The target is a bacterial transglycosylase SLT domain-containing protein.

Target sequence: MIDFVVLAQQCAPQVDVNIASAIVKSESSFNPFAIGVNRAAGLKKQPTSYEEAVSVAKRLISQGRNIDVGFAQINSANFKRLNLSVEQVFDPCTNLSAMQFIFNDCRNRAKGKDIYKAMSCYNTGNHSSGFRNGYVAKVSRNLNYFANGSLNTMPVKFNPPSPPMNSSEQLAYFATNADMPNSSGYTENTELQSLPVVEKRPSFFLTNGTYFKEKEKSLKSSMIF

Starting nanobody, numbered sequentially along the chain: QVQLVESGGGVVQAGGSLRLSCAASGSLSNVLIMAWYRQAPGNVRRLVAAIYVAIGLSNYEDSVRGRFTISRDNAENTVSLQMNSLKPEDTAIYYCNVLRRLGSIFFLESSWGQGTQVTVSS

Predicted complex (target, then binder):
């Protein structure tokens, strides 16, 4: 079992974990191998392994299909823009990092850095159409669910590949934050560019145990329960 | 397991500059994210800047954007943080962090340095 909250904190530290969880639940129901096919009938059966997922996605792309990939359903049109291979986009960590960049770009271009306009933009490329097609309502409903504390009690489950045979690799699988001191608490030679980051609240915290207390104030939802 | 050692911290007047460096003592393969975090007294550790290696982009906390620059030297296996126009609010212990894949896509290793103190006096 993999703890999505820990993964999201490590791989998308600049998106509120409730928002990340809401997007991922809305997009894939926490399926890291999910493939959506746009403007066509979807797959009859979703891939059940990394290797199958990559193979199917490559075939669909070679056939000229537009697809959405993995946890956050990263659109294939973004692969070239983000310099990502199909293999990389199916990496759960890279998928979430990509989601962070796309969502935060959307949010920073929204008036008042409004998270609901950012949700619309994440889905549709603009700050309005996601309200009309129901996407913002769907993500907002899931956001309300997680913000009311369900995140603390809902382990994320998906079909990971078989664990490695040696003990140290298995230990790393579930203990990434345990390697952090309990301290105790809590230019590449390249053309790398920074994107705007999420300002204000919600805050990201990396210390165990205190993280969820502050996030419960991050959104006042007057939308649907 | 990779050992990370930060250097370059110290005391500096407001408006000054410092350059932090983080050197890895072991092989860095399959690196996903290289980052700097900071922790001010009485507060939790927070992200300052990160390089997302696969995506090829960097990102910054709002309060440091335009003043700080994260960079990586692949040949020397180091990550650096150039900090300009320092403010008293930047006073903190700065930690280097490397996240890398170990084995399959679900096995991650998060490595931290011991931290280096940065103190900005007014």
């Amino acid at each position: 079992m993999i703890d999505f909250v820990v993964l999201a904190q490590q791989c998308a530290p600049q998106v509120d974990v409730n928002i990340a969880s809401a997007i991922v639940k809305s997009e894939s129901s926490f399926n890291p191998f999910a493939i959506g096919v746009n403007r066509a009938a979807g797959l009859k059966k979703q891939p059940t392994s990394y290797e199958e997922a990559v193979s199917v996605a490559k075939r669909l792309i070679s056939q000229g299909r537009n697809i959405d990939v993995g946890f956050a359903q990263i659109n294939s049109a973004n692969f070239k823009r983000l310099n990502l291979s199909v293999e990389q986009v199916f990496d759960p960590c890279t998928n979430l990092s990509a989601m962070q960049f796309i969502f935060n770009d959307c949010r920073n271009r929204a008036k008042g850095k409004d998270i609901y306009k950012a949700m619309s933009c994440y889905n549709t490329g603009n700050h309005s159409s996601g309200f009309r097609n129901g996407y913002v309502a769907k993500v907002s409903r899931n956001l309300n669910y997680f913000a009311n504390g369900s995140l603390n009690t809902m382990p994320v489950k998906f079909n990971p590949p078989s664990p490695p045979m040696n003990s140290s690799e298995q230990l790393a699988y579930f203990a990434t934050n345990a390697d952090m001191p309990n301290s105790s608490g809590y230019t590449e030679n390249t053309e790398l560019q920074s994107l705007p980051v999420v300002e204000k609240r919600p805050s990201f915290f990396l210390t165990n145990g205190t993280y969820f207390k502050e996030k419960e104030k991050s959104l006042k939802s007057s939308m649907i329960f | 397991q990779v050992q990370l050692v930060e250097s370059g911290g110290g005391v500096v007047q407001a408006g000054g500059s410092l350059r932090l460096s983080c050197a890895a003592s072991g092989s860095l393969s399959n690196v996903l994210i290289m980052a700097w975090y900071r922790q001010a007294p009485g507060n939790v550790r927070r992200l300052v800047a990160a390089i997302y290696v696969a995506i090829g982009l960097s990102n910054y906390e709002d309060s440091v954007r335009g003043r700080f620059t994260i960079s990586r030297d692949n040949a020397e296996n180091t990550v650096s943080l150039q900090m300009n126009s320092l403010k008293p609010e930047d006073t903190a212990i700065y930690y280097c962090n490397v996240l890398r894949r170990l084995g399959s896509i679900f096995f991650l290793e998060s490595s931290w340095g011991q931290g280096t103190q940065v103190t900005v006096s007014s």

All structures and outcomes here are computed predictions, not measurements.

## Trial 1: Y52L, S58F, R101G

Q: In the binder's CDR2, Y52 packs against target S97 and F101 and hydrogen-bonds to Q100, while S58 grazes target F101. In CDR3, R101 forms a salt bridge with target D91. Would Y52L, S58F and R101G make the binder better?

A: Probably not; it looks far worse, with no reliable pose predicted. Leucine cannot make tyrosine's hydrogen bond and glycine cannot form a salt bridge, but their effects can't be separated from that of S58F. The starting sequence remains the working design.

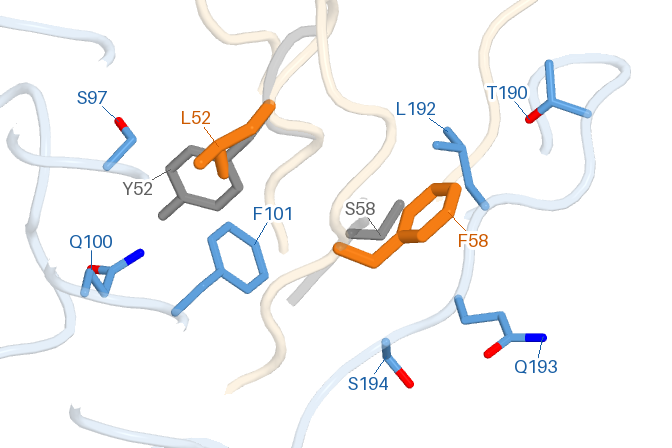
Y52L and S58F laid onto the earlier pose near target S97, Q100 and F101, with old side chains gray, new ones orange and target residues blue. Each close-up shows one of several predicted models, with close polar atoms joined by dashes; the text counts only contacts that most of the models share.

## Trial 2: A54P, N59S, R101N

Q: Binder A54 in CDR2 lightly touches the target around L84 and T94. Nearby N59 hydrogen-bonds to target Q14 and packs against Q14 and F101, and binder R101 pairs with target D91. Do A54P, N59S and R101N weaken the predicted interaction?

A: Yes, they weaken it, and all three are dropped. In a shifted pose, P54 packs against target T94, and S59 keeps the hydrogen bond to Q14 but loses the packing there. N101 makes only a hydrogen bond to target D91, so the missing charge pair may be part of the cost.

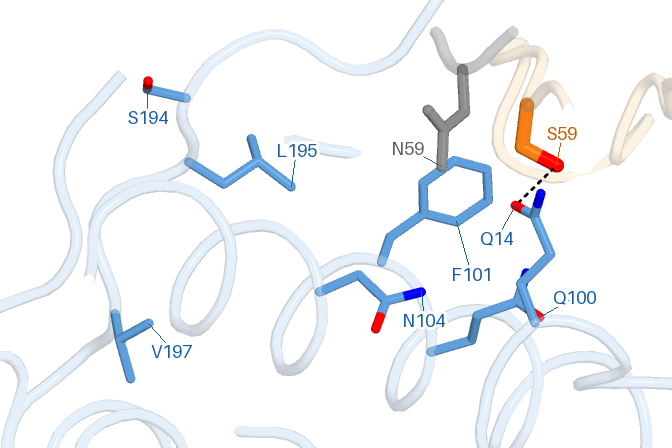
N59S near target Q14, Q100 and F101.

## Trial 3: I55Y, S58L, F106S

Q: Binder I55 in CDR2 sits against target L84, S97, A98 and F101, which S58 also brushes. F106 in CDR3 covers a hydrophobic patch including target I2, F33, P92 and P160. Does the I55Y, S58L, F106S variant hold on more tightly?

A: Seemingly not; it fares far worse, with no dependable pose in the model, and is set aside. Serine would leave the patch uncovered, and tyrosine might crowd the site at 55, though neither is tested alone.

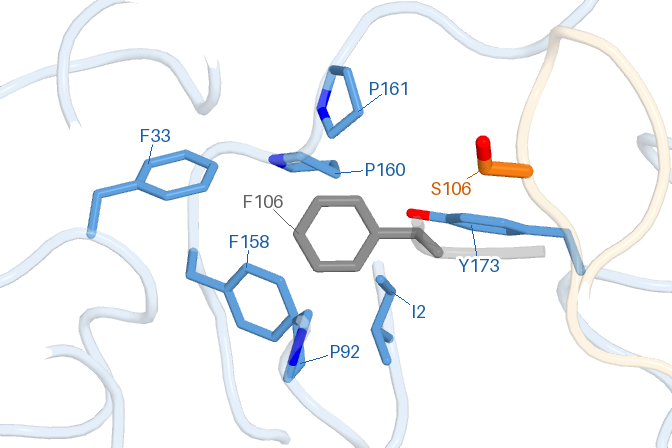
F106S laid onto the earlier pose among target I2, F33, P92, F158 and P160.

## Trial 4: S110N

Q: Binder S110 in CDR3 makes only glancing contact with target Q10, T176 and D179. Would S110N make the binder better?

A: Probably, yes, and S110N joins the working design. N110 just brushes target Q10, and as the pose shifts, binder L102 and F107 each lose a packing contact. The contacts don't explain the predicted gain.

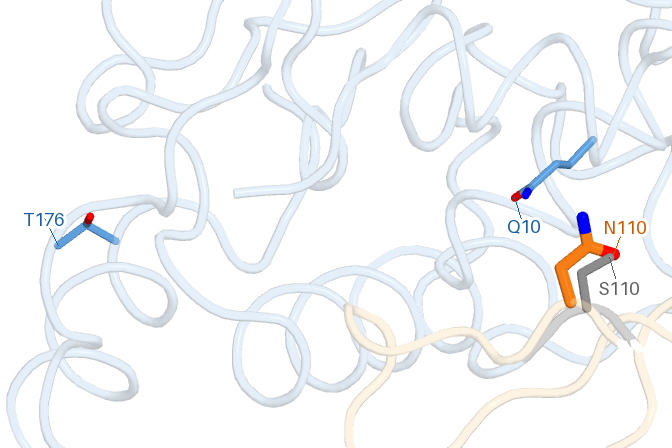
S110N beside target Q10 and T176.

## Trial 5: I55V

Q: Binder I55 packs against target L84, S97, A98 and F101. Does I55V weaken the predicted interaction?

A: Yes, greatly, so isoleucine stays. In the shifted pose, V55 touches target L82 and F101 but no longer packs against L84, S97 or A98. Valine is just one carbon smaller, which suggests that this mostly hydrophobic site needs reach as well as a nonpolar side chain.

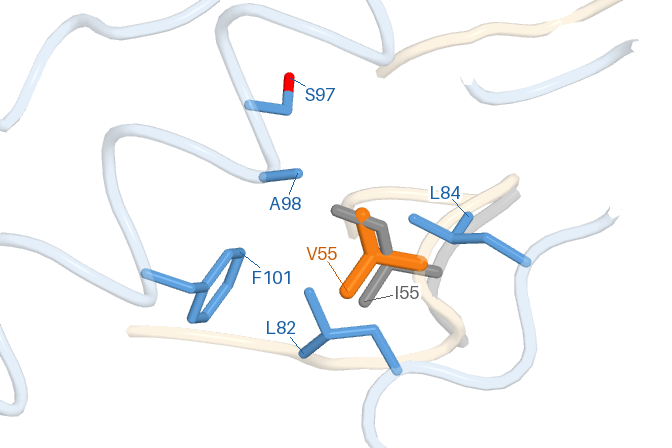
I55V, with the old binder laid onto the new pose, among target L82, L84, S97, A98 and F101.

## Trial 6: Y52N

Q: Binder Y52 lays its ring against target S97 and F101 and hydrogen-bonds to Q100. Does the Y52N variant hold on more tightly?

A: Seemingly not; its predicted grip loosens sharply, and tyrosine is kept. N52 packs against and hydrogen-bonds to target S97, and the shifted pose adds hydrogen bonds elsewhere. However, binder positions 52, 55 and 59 all stop packing against target F101. The new polar contacts apparently cannot replace that nonpolar cluster.

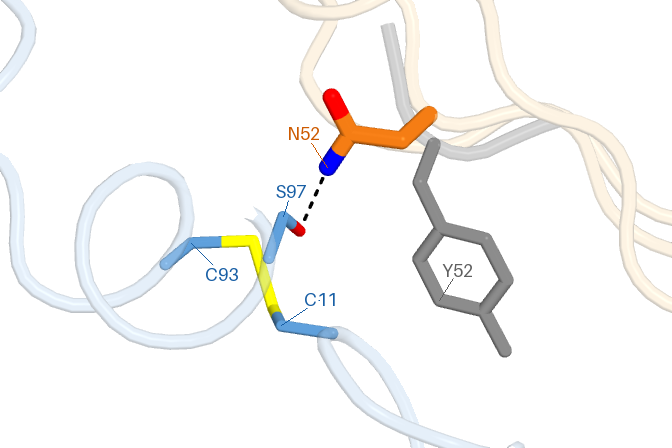
Y52N, with the old binder laid onto the new pose, near target C11, C93 and S97.

## Trial 7: I33Q, A54K, I55M

Q: Binder I33 in CDR1 packs against target C11, A54 skims the surface around L84 and T94, and I55 lies between target L84 and F101. Would I33Q, A54K and I55M make the binder better?

A: Probably not; it looks far worse, with no convincing predicted pose, and is discarded. Glutamine makes a nonpolar contact polar, and lysine puts a long, charged side chain where there may be little room. The result can't be pinned on any one substitution.

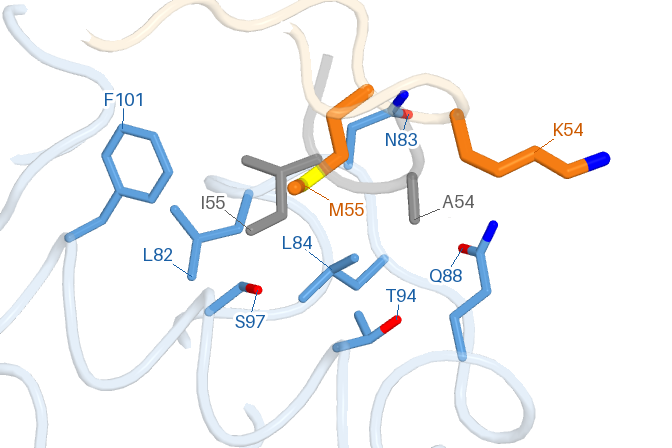
I55M and A54K laid onto the earlier pose near target L82, L84, T94 and F101.

## Trial 8: Y52M, I55F, L99D

Q: Binder Y52 and I55 both press on target S97 and F101, while L99 in CDR3 packs against target Q10. Do Y52M, I55F and L99D weaken the predicted interaction?

A: Yes, severely; no trustworthy pose emerges, and the working design stands. Methionine lacks tyrosine's ring and hydroxyl, phenylalanine is bulkier than isoleucine, and aspartate brings charge to a packing contact. Any of these could contribute.

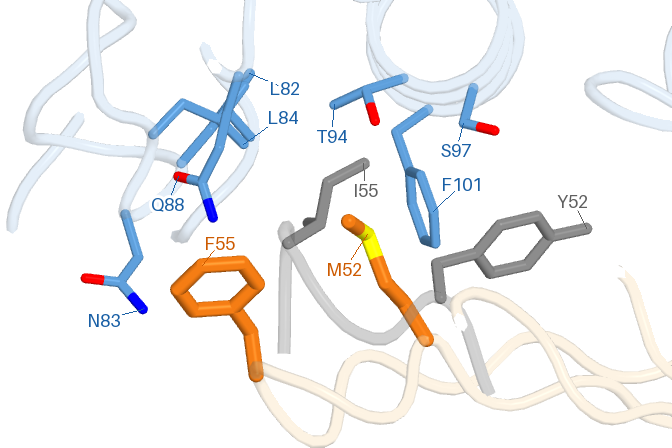
I55F and Y52M laid onto the earlier pose near target L84, S97 and F101.

## Trial 9: Y52D

Q: Binder Y52 spans target S97, Q100 and F101. Does the Y52D variant hold on more tightly?

A: Seemingly not; it is predicted to be far worse, with no credible pose, so Y52 stays. Aspartate removes the ring and would place a charge beside uncharged target residues. Together with Y52N, this suggests that a small polar side chain cannot do tyrosine's job here.

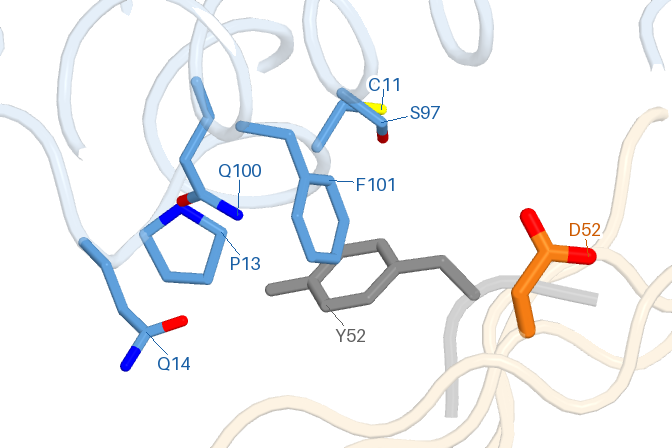
Y52D laid onto the earlier pose near target Q14, S97, Q100 and F101.

## Trial 10: L32H

Q: Binder L32 in CDR1 packs against target C93. Would L32H make the binder better?

A: Probably, yes, and by a wide margin, so L32H enters the working design. H32 keeps the C93 contact and adds a hydrogen bond to target T94. The pose shifts, bringing binder L99 against target C11 and binder F106 against target P32. Histidine likely suits this spot because its ring can both pack and engage polar neighbors.

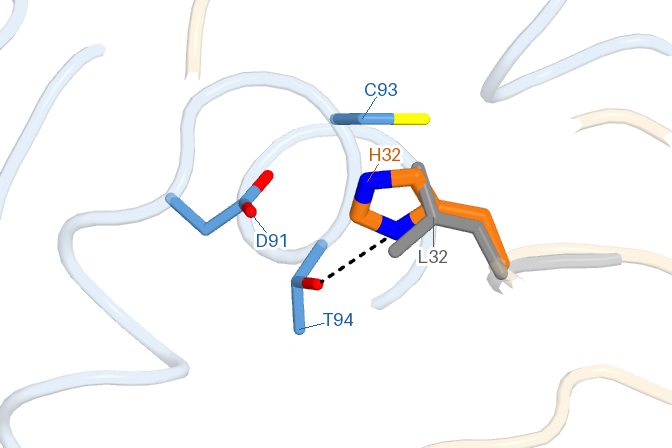
L32H, with the old binder laid onto the new pose, beside target D91, C93 and T94.

## Trial 11: I55M, F107D, N110I

Q: Binder I55 contacts target L84, S97, A98 and F101. In CDR3, F107 now only grazes target T176, and N110 packs against target Q10. Do I55M, F107D and N110I weaken the predicted interaction?

A: No, the interaction tightens, and all three are carried forward. M55 keeps isoleucine's contacts and also reaches target L82. D107 brushes target M1, and I110 still packs against Q10. The gain comes despite a pose shift that costs, among other contacts, the hydrogen bond from binder H32 to target T94.

Methionine's length plausibly helps, though the credit can't be assigned. Its presence here does suggest that trial 7's trouble lay with I33Q or A54K.

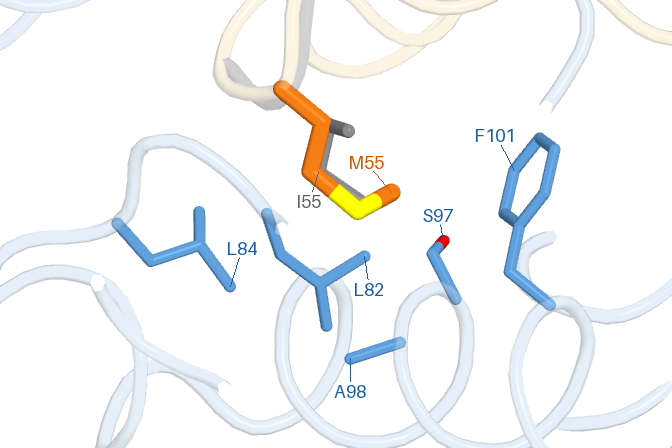
I55M, with the old binder laid onto the new pose, among target L82, L84, S97, A98 and F101.

## Trial 12: S29K, N59H, F106L

Q: Binder S29 in CDR1 has no lasting target contact. N59 hydrogen-bonds to target Q14 and packs against Q14 and F101, while F106 covers target P32, F33, P92 and P160. Does the S29K, N59H, F106L variant hold on more tightly?

A: Seemingly not; its predicted grip loosens, and none is kept. K29 finds no steady partner. H59 retains target Q14 but loses F101, and binder Y60 loses its backbone hydrogen bond to Q14. L106 gains target F158 but lets go of P32 and F33. Losses at either site could account for the decline.

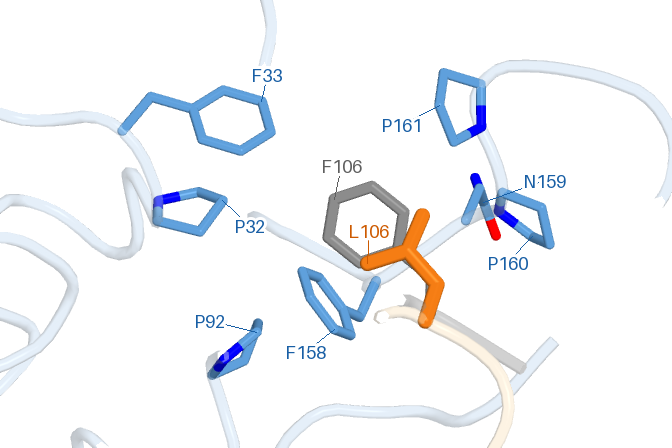
F106L among target P32, F33, P92, F158 and P160.

## Trial 13: A54L, M55V, S104M

Q: Binder A54 lightly touches the target around L84 and T94, and M55 packs against target L82, L84, S97, A98 and F101. S104 in CDR3 has no consistent contact. Would A54L, M55V and S104M make the binder better?

A: Probably not; it looks far worse, and the working design is unchanged. L54 meets target T94 and M104 meets P161, but V55 keeps only L82 and F101. That matches the pattern of trial 5, making valine the likeliest cause.

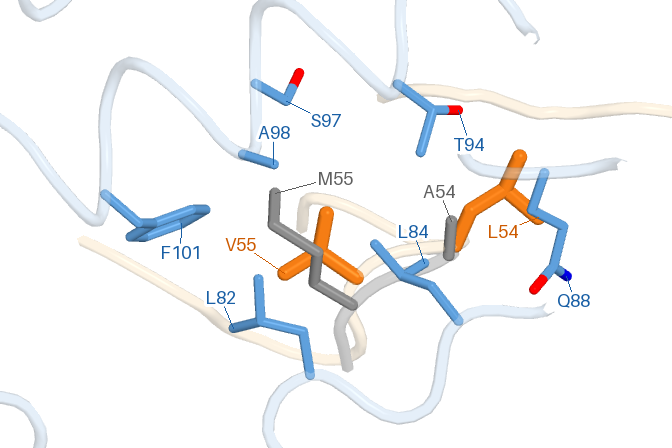
M55V and A54L, with the old binder laid onto the new pose, near target L82, L84, T94 and F101.

## Trial 14: M55V, L57V, I105Y

Q: Binder M55 fills the site between target L82 and F101, and L57 in CDR2 also leans on F101. I105 in CDR3 packs against target Y50 and P92. Do M55V, L57V and I105Y weaken the predicted interaction?

A: Yes, greatly, and they are left behind. V57 touches target F101 and F212, while Y105 hydrogen-bonds to target Y50 and trades P92 for D91. V55 again loses target L84, S97 and A98, which probably outweighs the new contacts, although the other substitutions may share the blame.

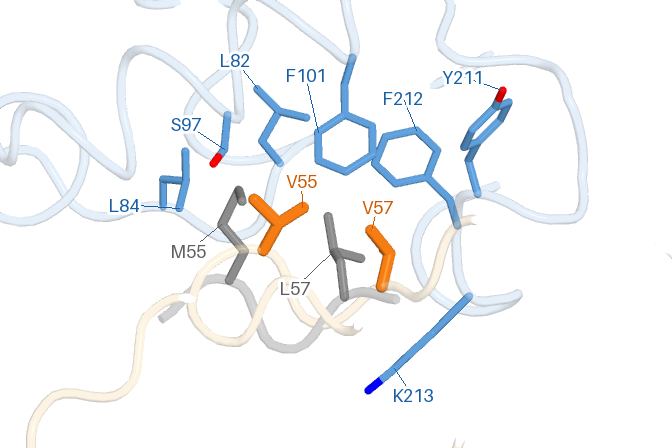
M55V and L57V near target L82, L84, F101 and F212.

## Trial 15: I51V

Q: Binder I51 in CDR2 makes no sustained contact with the target. Does the I51V variant hold on more tightly?

A: Seemingly not; its predicted grip stays similar, and I51 is retained. The pose shifts, but V51 has no steady contact either. Trimming a carbon probably matters little here because the side chain is not part of the interface.

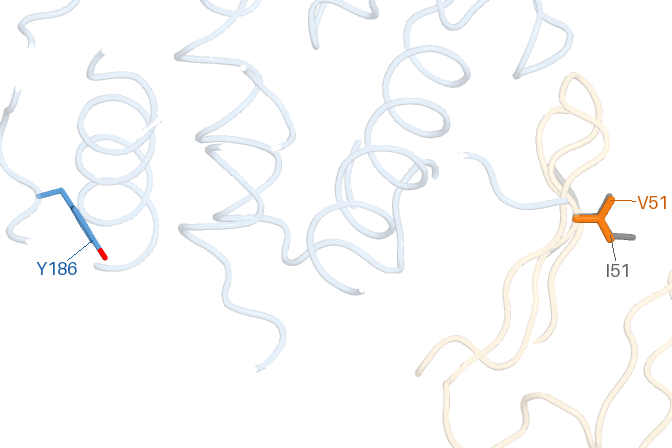
I51V shown with target Y186.

## What the target wants

The best design is the one from trial 11, carrying L32H, I55M, F107D and S110I relative to the start. It is predicted to bind far better than the starting nanobody, with a confidently modelled interface.

Final sequence: QVQLVESGGGVVQAGGSLRLSCAASGSLSNVHIMAWYRQAPGNVRRLVAAIYVAMGLSNYEDSVRGRFTISRDNAENTVSLQMNSLKPEDTAIYYCNVLRRLGSIFDLEISWGQGTQVTVSS

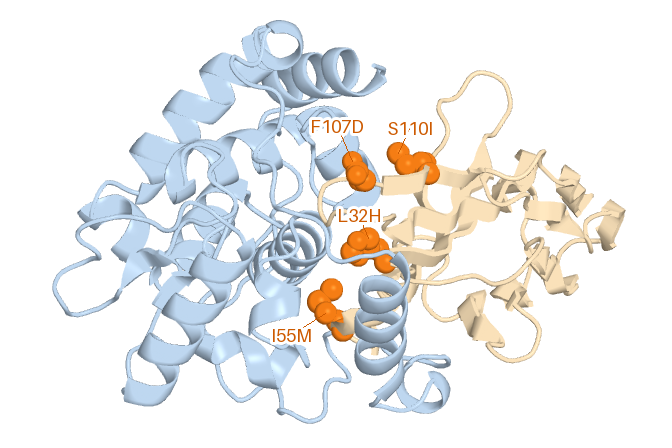
The final complex, with the target pale blue, the binder pale orange and side chains that differ from the start as orange spheres.

The predictions favor a binder whose CDR2 packs closely around target F101. They favor tyrosine at 52, which also hydrogen-bonds to target Q100, and methionine or isoleucine at 55, long enough to reach target L84, S97 and A98. In CDR1, histidine at 32, against target C93, gives the largest gain from a single substitution.

Other contacts seem worth keeping, though they were changed only in combinations. Binder N59 hydrogen-bonds to target Q14, R101 pairs its charge with target D91, and F106 lays an aromatic ring on the patch around target F33 and P92. Nonpolar I33, L57, L99 and I105 add packing. Positions 51, 107 and 110 look more forgiving.

The predictions argue most clearly against small polar residues at 52 and valine at 55. Aromatic residues at 55 and larger residues at 54 appear only in poorly faring combinations, so they call for caution. Throughout, extra hydrogen bonds do not seem to make up for lost packing in CDR2.